A glutamate set on a strand between an isoleucine and an arginine marks the binding site on Imm1, an immunity protein from Actinomycetes. The binder is a 63-residue minibinder. All structures and outcomes here are computed predictions of the interface, not measurements.

Target sequence (possibly one domain of Imm1): MSREPVLRATSESGDVILDPSEDALFMMFEDLEAGDSTYLIVESLTDATGQTYAQSARNDDGTYIVEYRDGRPDRHFGADAQDMRTAHSLIAGWACEIPGWREDVTWRPVSF

Starting binder: RRYEDFSRVELIAAAREALRRVPDSASPEARSIYEKAKGNPFFLTRLDPDELRRILEELEAAQ

The binder's first helix lies against target T10, E12, Y39, I41, E43 and Y53. A loop spanning binder P41 to D48 crosses the strands bearing target Q55, A57, I65, R69 and that glutamate, E67. Each design mutates the running best, initially the starting binder, and is compared with it.

## Design 1: T45Y and R46W

Binder loop residue T45 rests on target Y39 and makes a backbone hydrogen bond to Q55, while binder R46 pairs with target E67 and touches F112. Together, T45Y and R46W are predicted to hurt binding. No reliable pose emerges. Two bulky rings may crowd the loop, and tryptophan cannot replace the salt bridge.

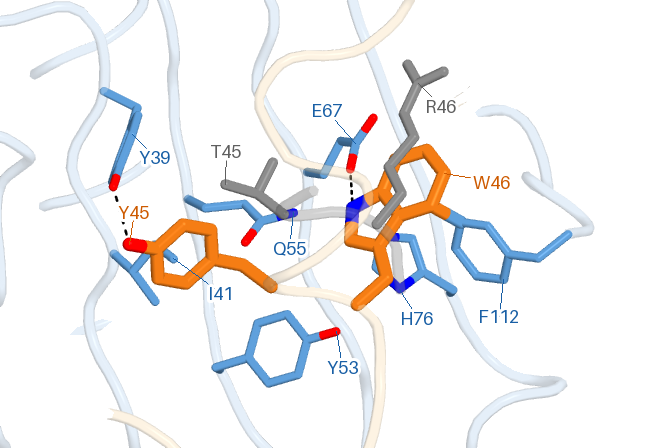
R46W and T45Y near target Y39, Q55, E67 and F112, with old side chains gray, new ones orange and target residues blue. In every panel, a dashed line is a polar contact in that particular model; some don't hold up in repeat predictions, and the text doesn't count them.

## Design 2: E58I

E58, in the binder's third helix, has no lasting target contact. With E58I, the binder is expected to bind about as before. Isoleucine makes no steady contact either, which probably explains the indifference, and the mutation is not kept.

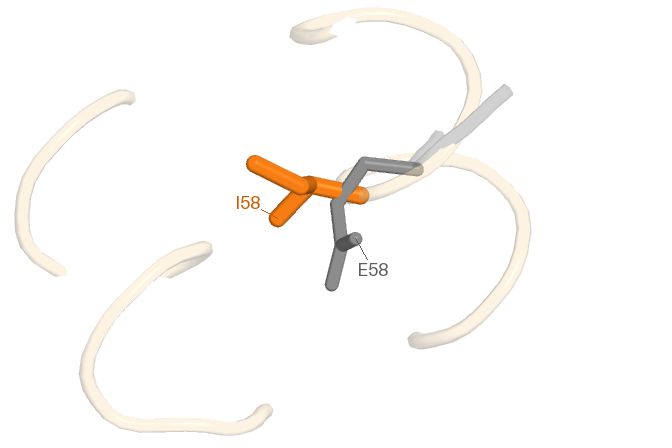
E58I, with no target residue near enough to draw.

## Design 3: R46A and D48E

Binder R46 and D48 form salt bridges with target E67 and R69, respectively. The R46A/D48E variant shows reduced predicted binding. Its placement is uncertain. Alanine removes one charge pair and the longer glutamate may misalign the other, but their effects cannot be separated.

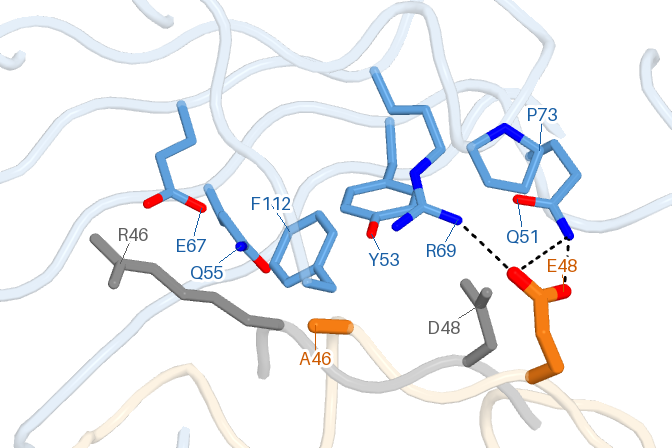
R46A and D48E near target E67, R69 and F112.

## Design 4: F42L

Binder loop residue F42 sits against target Q55, S56, A57, I65 and E67. The predicted effect of F42L on affinity is strongly beneficial, and this design becomes the running best. Leucine keeps the same partners. Binder P41 now reaches target I65, and binder R46 adds contact with target H76 and a backbone hydrogen bond to R69, although binder R8 and V9 lose some contacts. The smaller, still hydrophobic side chain probably lets the loop settle more snugly.

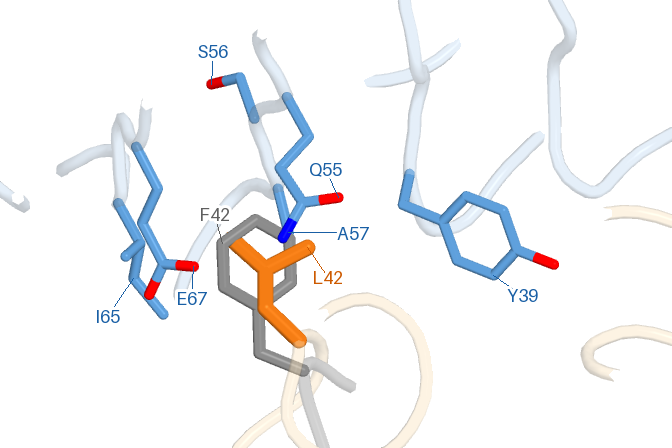
F42L among target Q55, S56, A57, I65 and E67.

## Design 5: R8W and L42Q

In the running best, first-helix residue R8 pairs with target E43 and lies on Y53, while binder L42 covers the patch around target A57 and I65. Modelling indicates that R8W with L42Q hurts binding severely. The binder has no dependable pose. A lost salt bridge and a polar amide on a partly hydrophobic patch could each contribute.

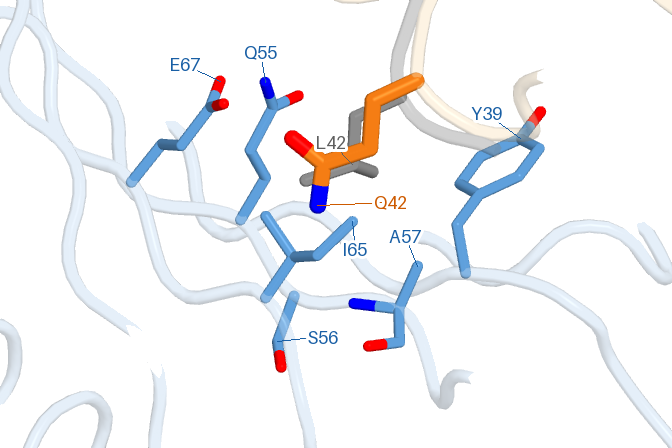
L42Q near target Q55, A57, I65 and E67.

## Design 6: D48T

Binder D48 hydrogen-bonds to target Q51 and pairs with R69. Once D48T is adopted, the binder is predicted to bind far more loosely. Threonine only grazes target Q51, R69 and P73, and binder I12 leaves target Y39. A new backbone hydrogen bond from binder T45 to target Y53 does not compensate. The likely cause is the missing carboxylate, which served two polar partners.

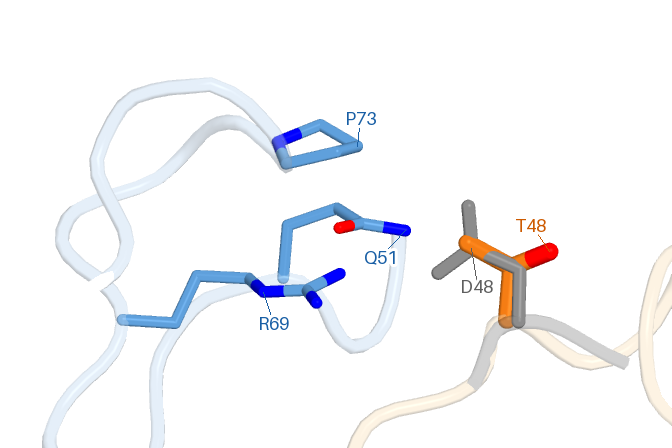
D48T beside target Q51, R69 and P73.

## Design 7: R8V and L42K

These mutations replace the binder arginine at target E43 and Y53 and the leucine at target A57 and I65. The R8V/L42K variant shows weaker modelled binding. Valine touches both of the arginine's partners but cannot form a salt bridge. The pose shifts, with lysine contacting target T38 and A57 and hydrogen-bonding to the target's R58 backbone. A charged side chain seems ill suited to leucine's patch, though either mutation may be responsible.

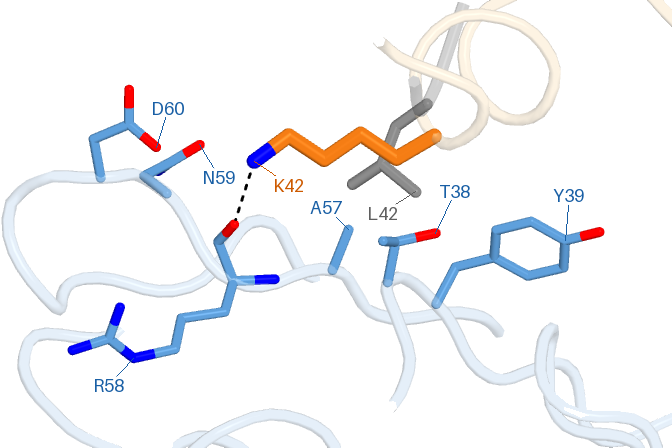
L42K near target T38, A57 and R58, with the old binder overlaid on the new pose.

## Design 8: R8L and T45N

Binder R8 pairs with target E43, and binder T45 contacts target Y39 and I41 and hydrogen-bonds to Q55. The expected effect of R8L with T45N on affinity is strongly detrimental. Leucine retains only target Y53, while asparagine still bonds to target Q55 but loses I41. Binder R16 also parts from target E12. The loss of two salt bridges and of threonine's methyl group may add up.

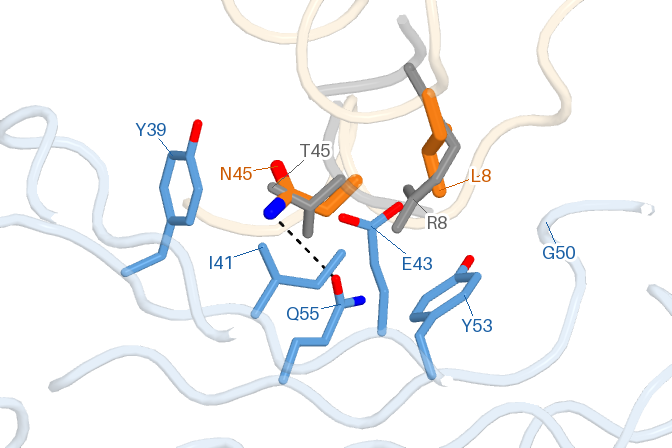
T45N and R8L near target Y39, I41, E43, Y53 and Q55.

## Design 9: A13R and R46F

A13, in the binder's first helix, brushes target Y39, while binder R46 engages target E67, R69, H76, V110 and F112. A13R with R46F is computed to hurt binding greatly. The complex is not reliably placed. Phenylalanine cannot pair with target E67, and the added arginine may crowd target Y39.

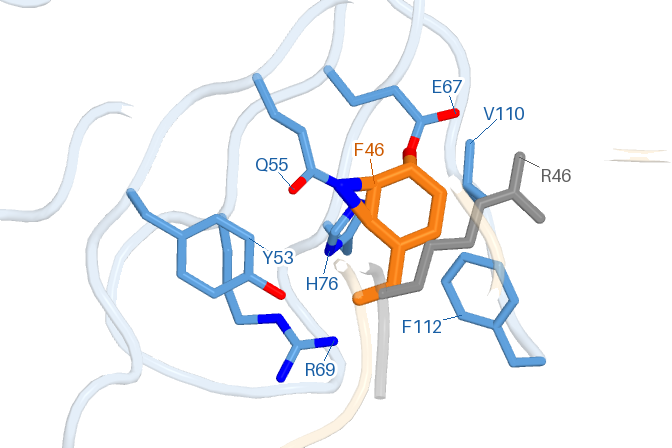
R46F near target E67, H76, V110 and F112.

## Design 10: R20Y and L42A

Binder R20, in the first helix, forms a salt bridge with target E12, and binder L42 spans target A57 and I65. With R20Y and L42A, the binder is predicted to hold the target much more loosely. Tyrosine finds no steady partner, and the pose shifts, moving alanine to target T38 and Y39. Alanine is probably too small to seat the loop, although the lost charge pair may also matter.

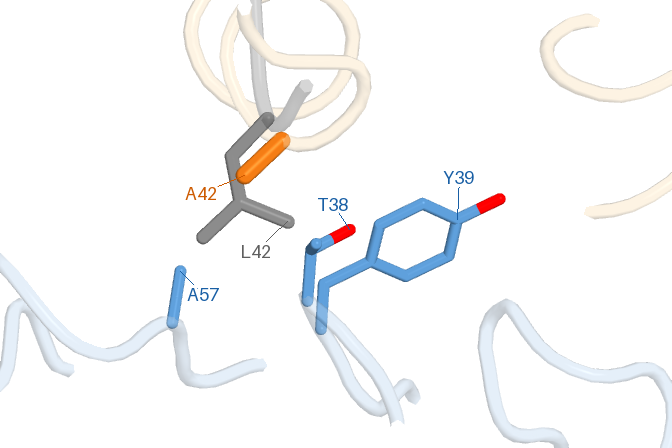
L42A near target T38, Y39 and A57, with the old binder overlaid on the new pose.

## Design 11: R1G and N40D

The binder's N-terminal R1 makes no steady target contact, and its loop residue N40 only skims target I65. The R1G/N40D variant shows improved predicted binding and becomes the running best. Neither new residue holds on to the target, and the backbone hydrogen bond of binder T45 moves from target Q55 to Y53. The contacts do not explain the gain, and neither mutation can be credited alone.

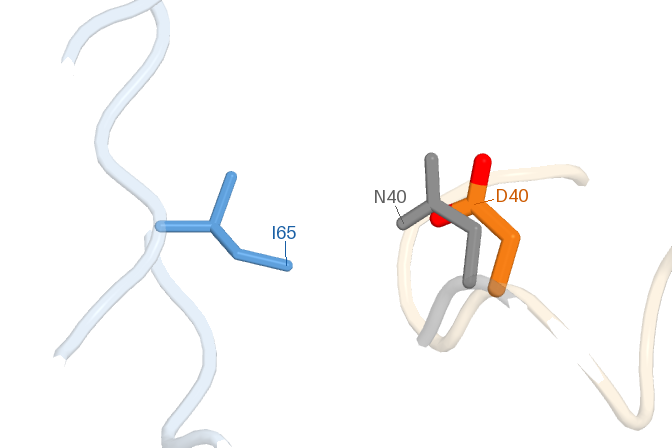
N40D near target I65.

## Design 12: R8K and T45S

Binder R8 engages target E43 and Y53, while binder T45 lies on target Y39 and I41. The predicted effect of R8K with T45S on affinity is highly unfavorable. Lysine hydrogen-bonds to target Y53 but no longer pairs with E43. Serine keeps threonine's hydrogen bonds but loses target Y39. Both swaps are conservative, which suggests that arginine's geometry, threonine's methyl group or both matter.

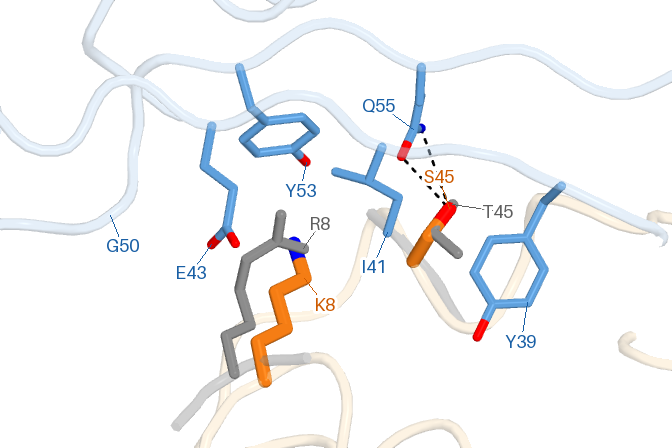
T45S and R8K near target Y39, I41, E43 and Y53.

## Design 13: D48T and L56I

Binder D48 holds target Q51 and R69, whereas binder L56, in the third helix, has no stable target contact. In the model, D48T with L56I hurts binding. Threonine scarcely reaches target Q51, and isoleucine stays out of the interface. Design 6 points to the lost carboxylate as the likely cause.

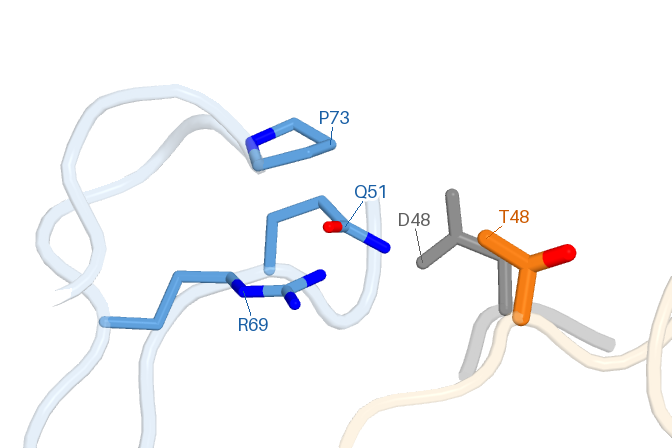
D48T near target Q51, R69 and P73.

## Design 14: R16E and R46H

Binder R16, in the first helix, pairs with target E12 and rests on Y39, while binder R46 pairs with target E67. Once R16E and R46H are adopted, the binder is expected to bind more loosely. The new glutamate places a like charge beside target E12, probably causing repulsion. Histidine hydrogen-bonds to target E67 and touches F112, but lacks the salt bridge and the reach to H76 and V110.

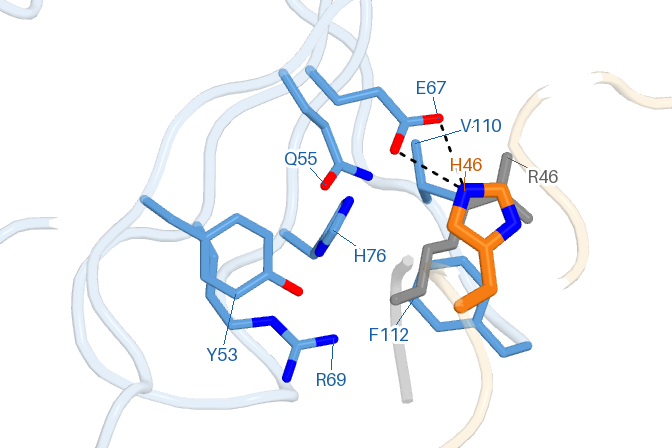
R46H near target E67, H76, V110 and F112.

## Design 15: R8M and R46E

Binder R8 and R46 pair with target E43 and E67, respectively. The R8M/R46E variant shows sharply reduced computed binding. No trustworthy pose is found. Both salt bridges become impossible, and the new glutamate would likely repel target E67.

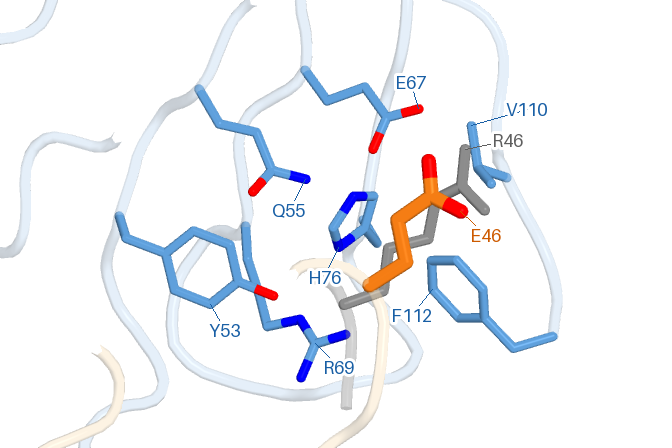
R46E near target E67, R69, H76 and F112.

## Design 16: L42T and R46E

Binder L42 and R46 both contact target E67, with the leucine also covering A57 and I65. The modelled effect of L42T with R46E on affinity is severely detrimental. The binder takes a different pose, with threonine on target P73 and glutamate lacking a steady partner. Removing both loop anchors probably dislodges it.

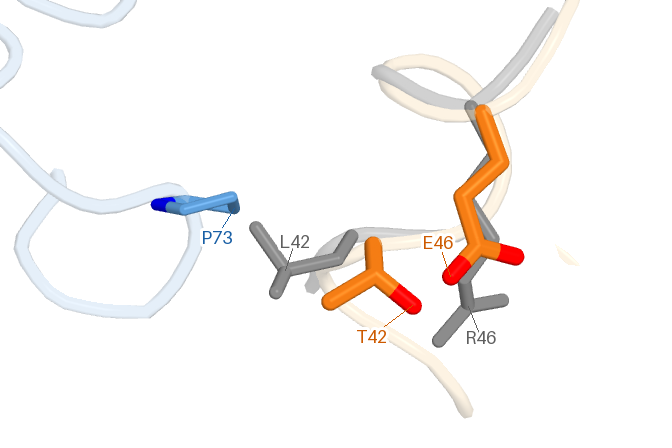
R46E and L42T with target P73, the old binder overlaid on the new pose.

## Design 17: A14V and P41A

A14, in the binder's first helix, has no persistent target contact, while binder P41 lies on target A57 and I65. A14V with P41A is predicted neither to help nor to hurt binding appreciably, and the pair is not kept. Valine remains outside the interface, and alanine lightly touches target T38, Y39 and A57. The proline's contacts therefore seem secondary.

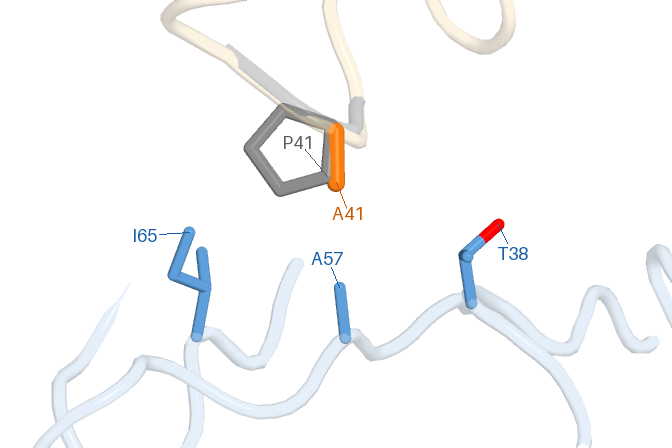
P41A near target T38, A57 and I65.

## Design 18: R46L

Binder R46 pairs with target E67, makes a backbone hydrogen bond to R69 and lies against H76, V110 and F112. With R46L alone, the binder is predicted to bind far more loosely. No convincing pose remains. Leucine is hydrophobic but shorter and uncharged, so this position appears to need arginine's combination of reach and charge.

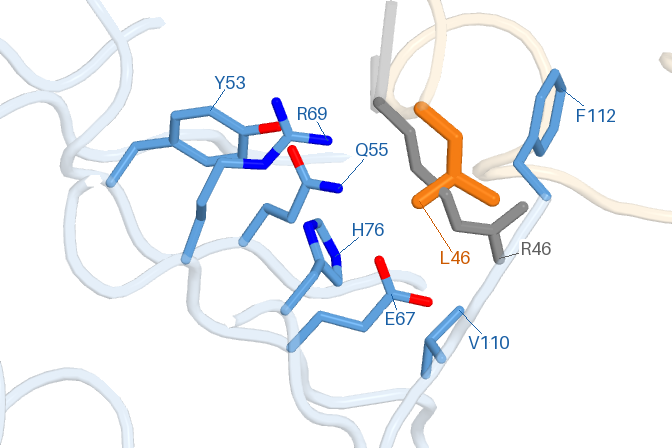
R46L near target E67, R69, H76, V110 and F112.

## The final binder

The best design overall is design 11, which carries F42L, R1G and N40D. It is predicted to bind far better than the starting binder, with a confidently modelled interface.

Final binder: GRYEDFSRVELIAAAREALRRVPDSASPEARSIYEKAKGDPLFLTRLDPDELRRILEELEAAQ

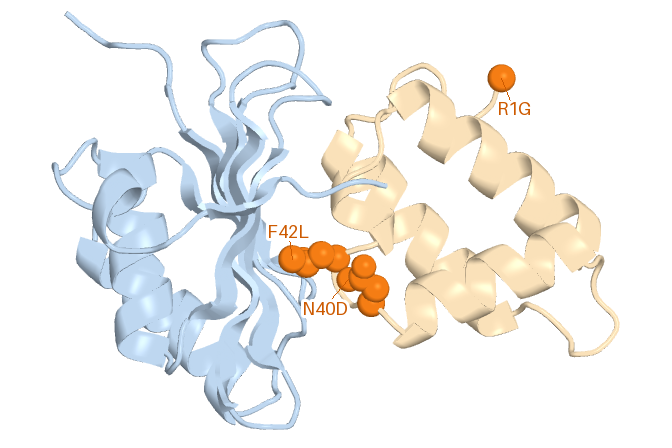
The final complex, with the target pale blue, the binder pale orange and side chains that differ from the start as orange spheres.

The predictions favor a binder anchored through its loop. Position 42 does best with leucine, a medium-sized hydrophobic side chain, over target A57 and I65. Position 46 favors arginine, which pairs with target E67 and extends along H76, V110 and F112. Position 48 favors aspartate facing target Q51 and R69. Single mutations support each of these choices.

Evidence from paired mutations is less direct. It favors binder T45, which combines packing on target Y39 and I41 with hydrogen bonds to Y53 and Q55, and first-helix arginines at 8, 16 and 20, facing target E43 and E12. Binder positions 14, 41 and 58 tolerate the mutations tried.

The predictions argue against tiny, polar or charged residues at binder position 42, against removing the charge at 46 or 48, and against placing acids opposite the target's glutamates.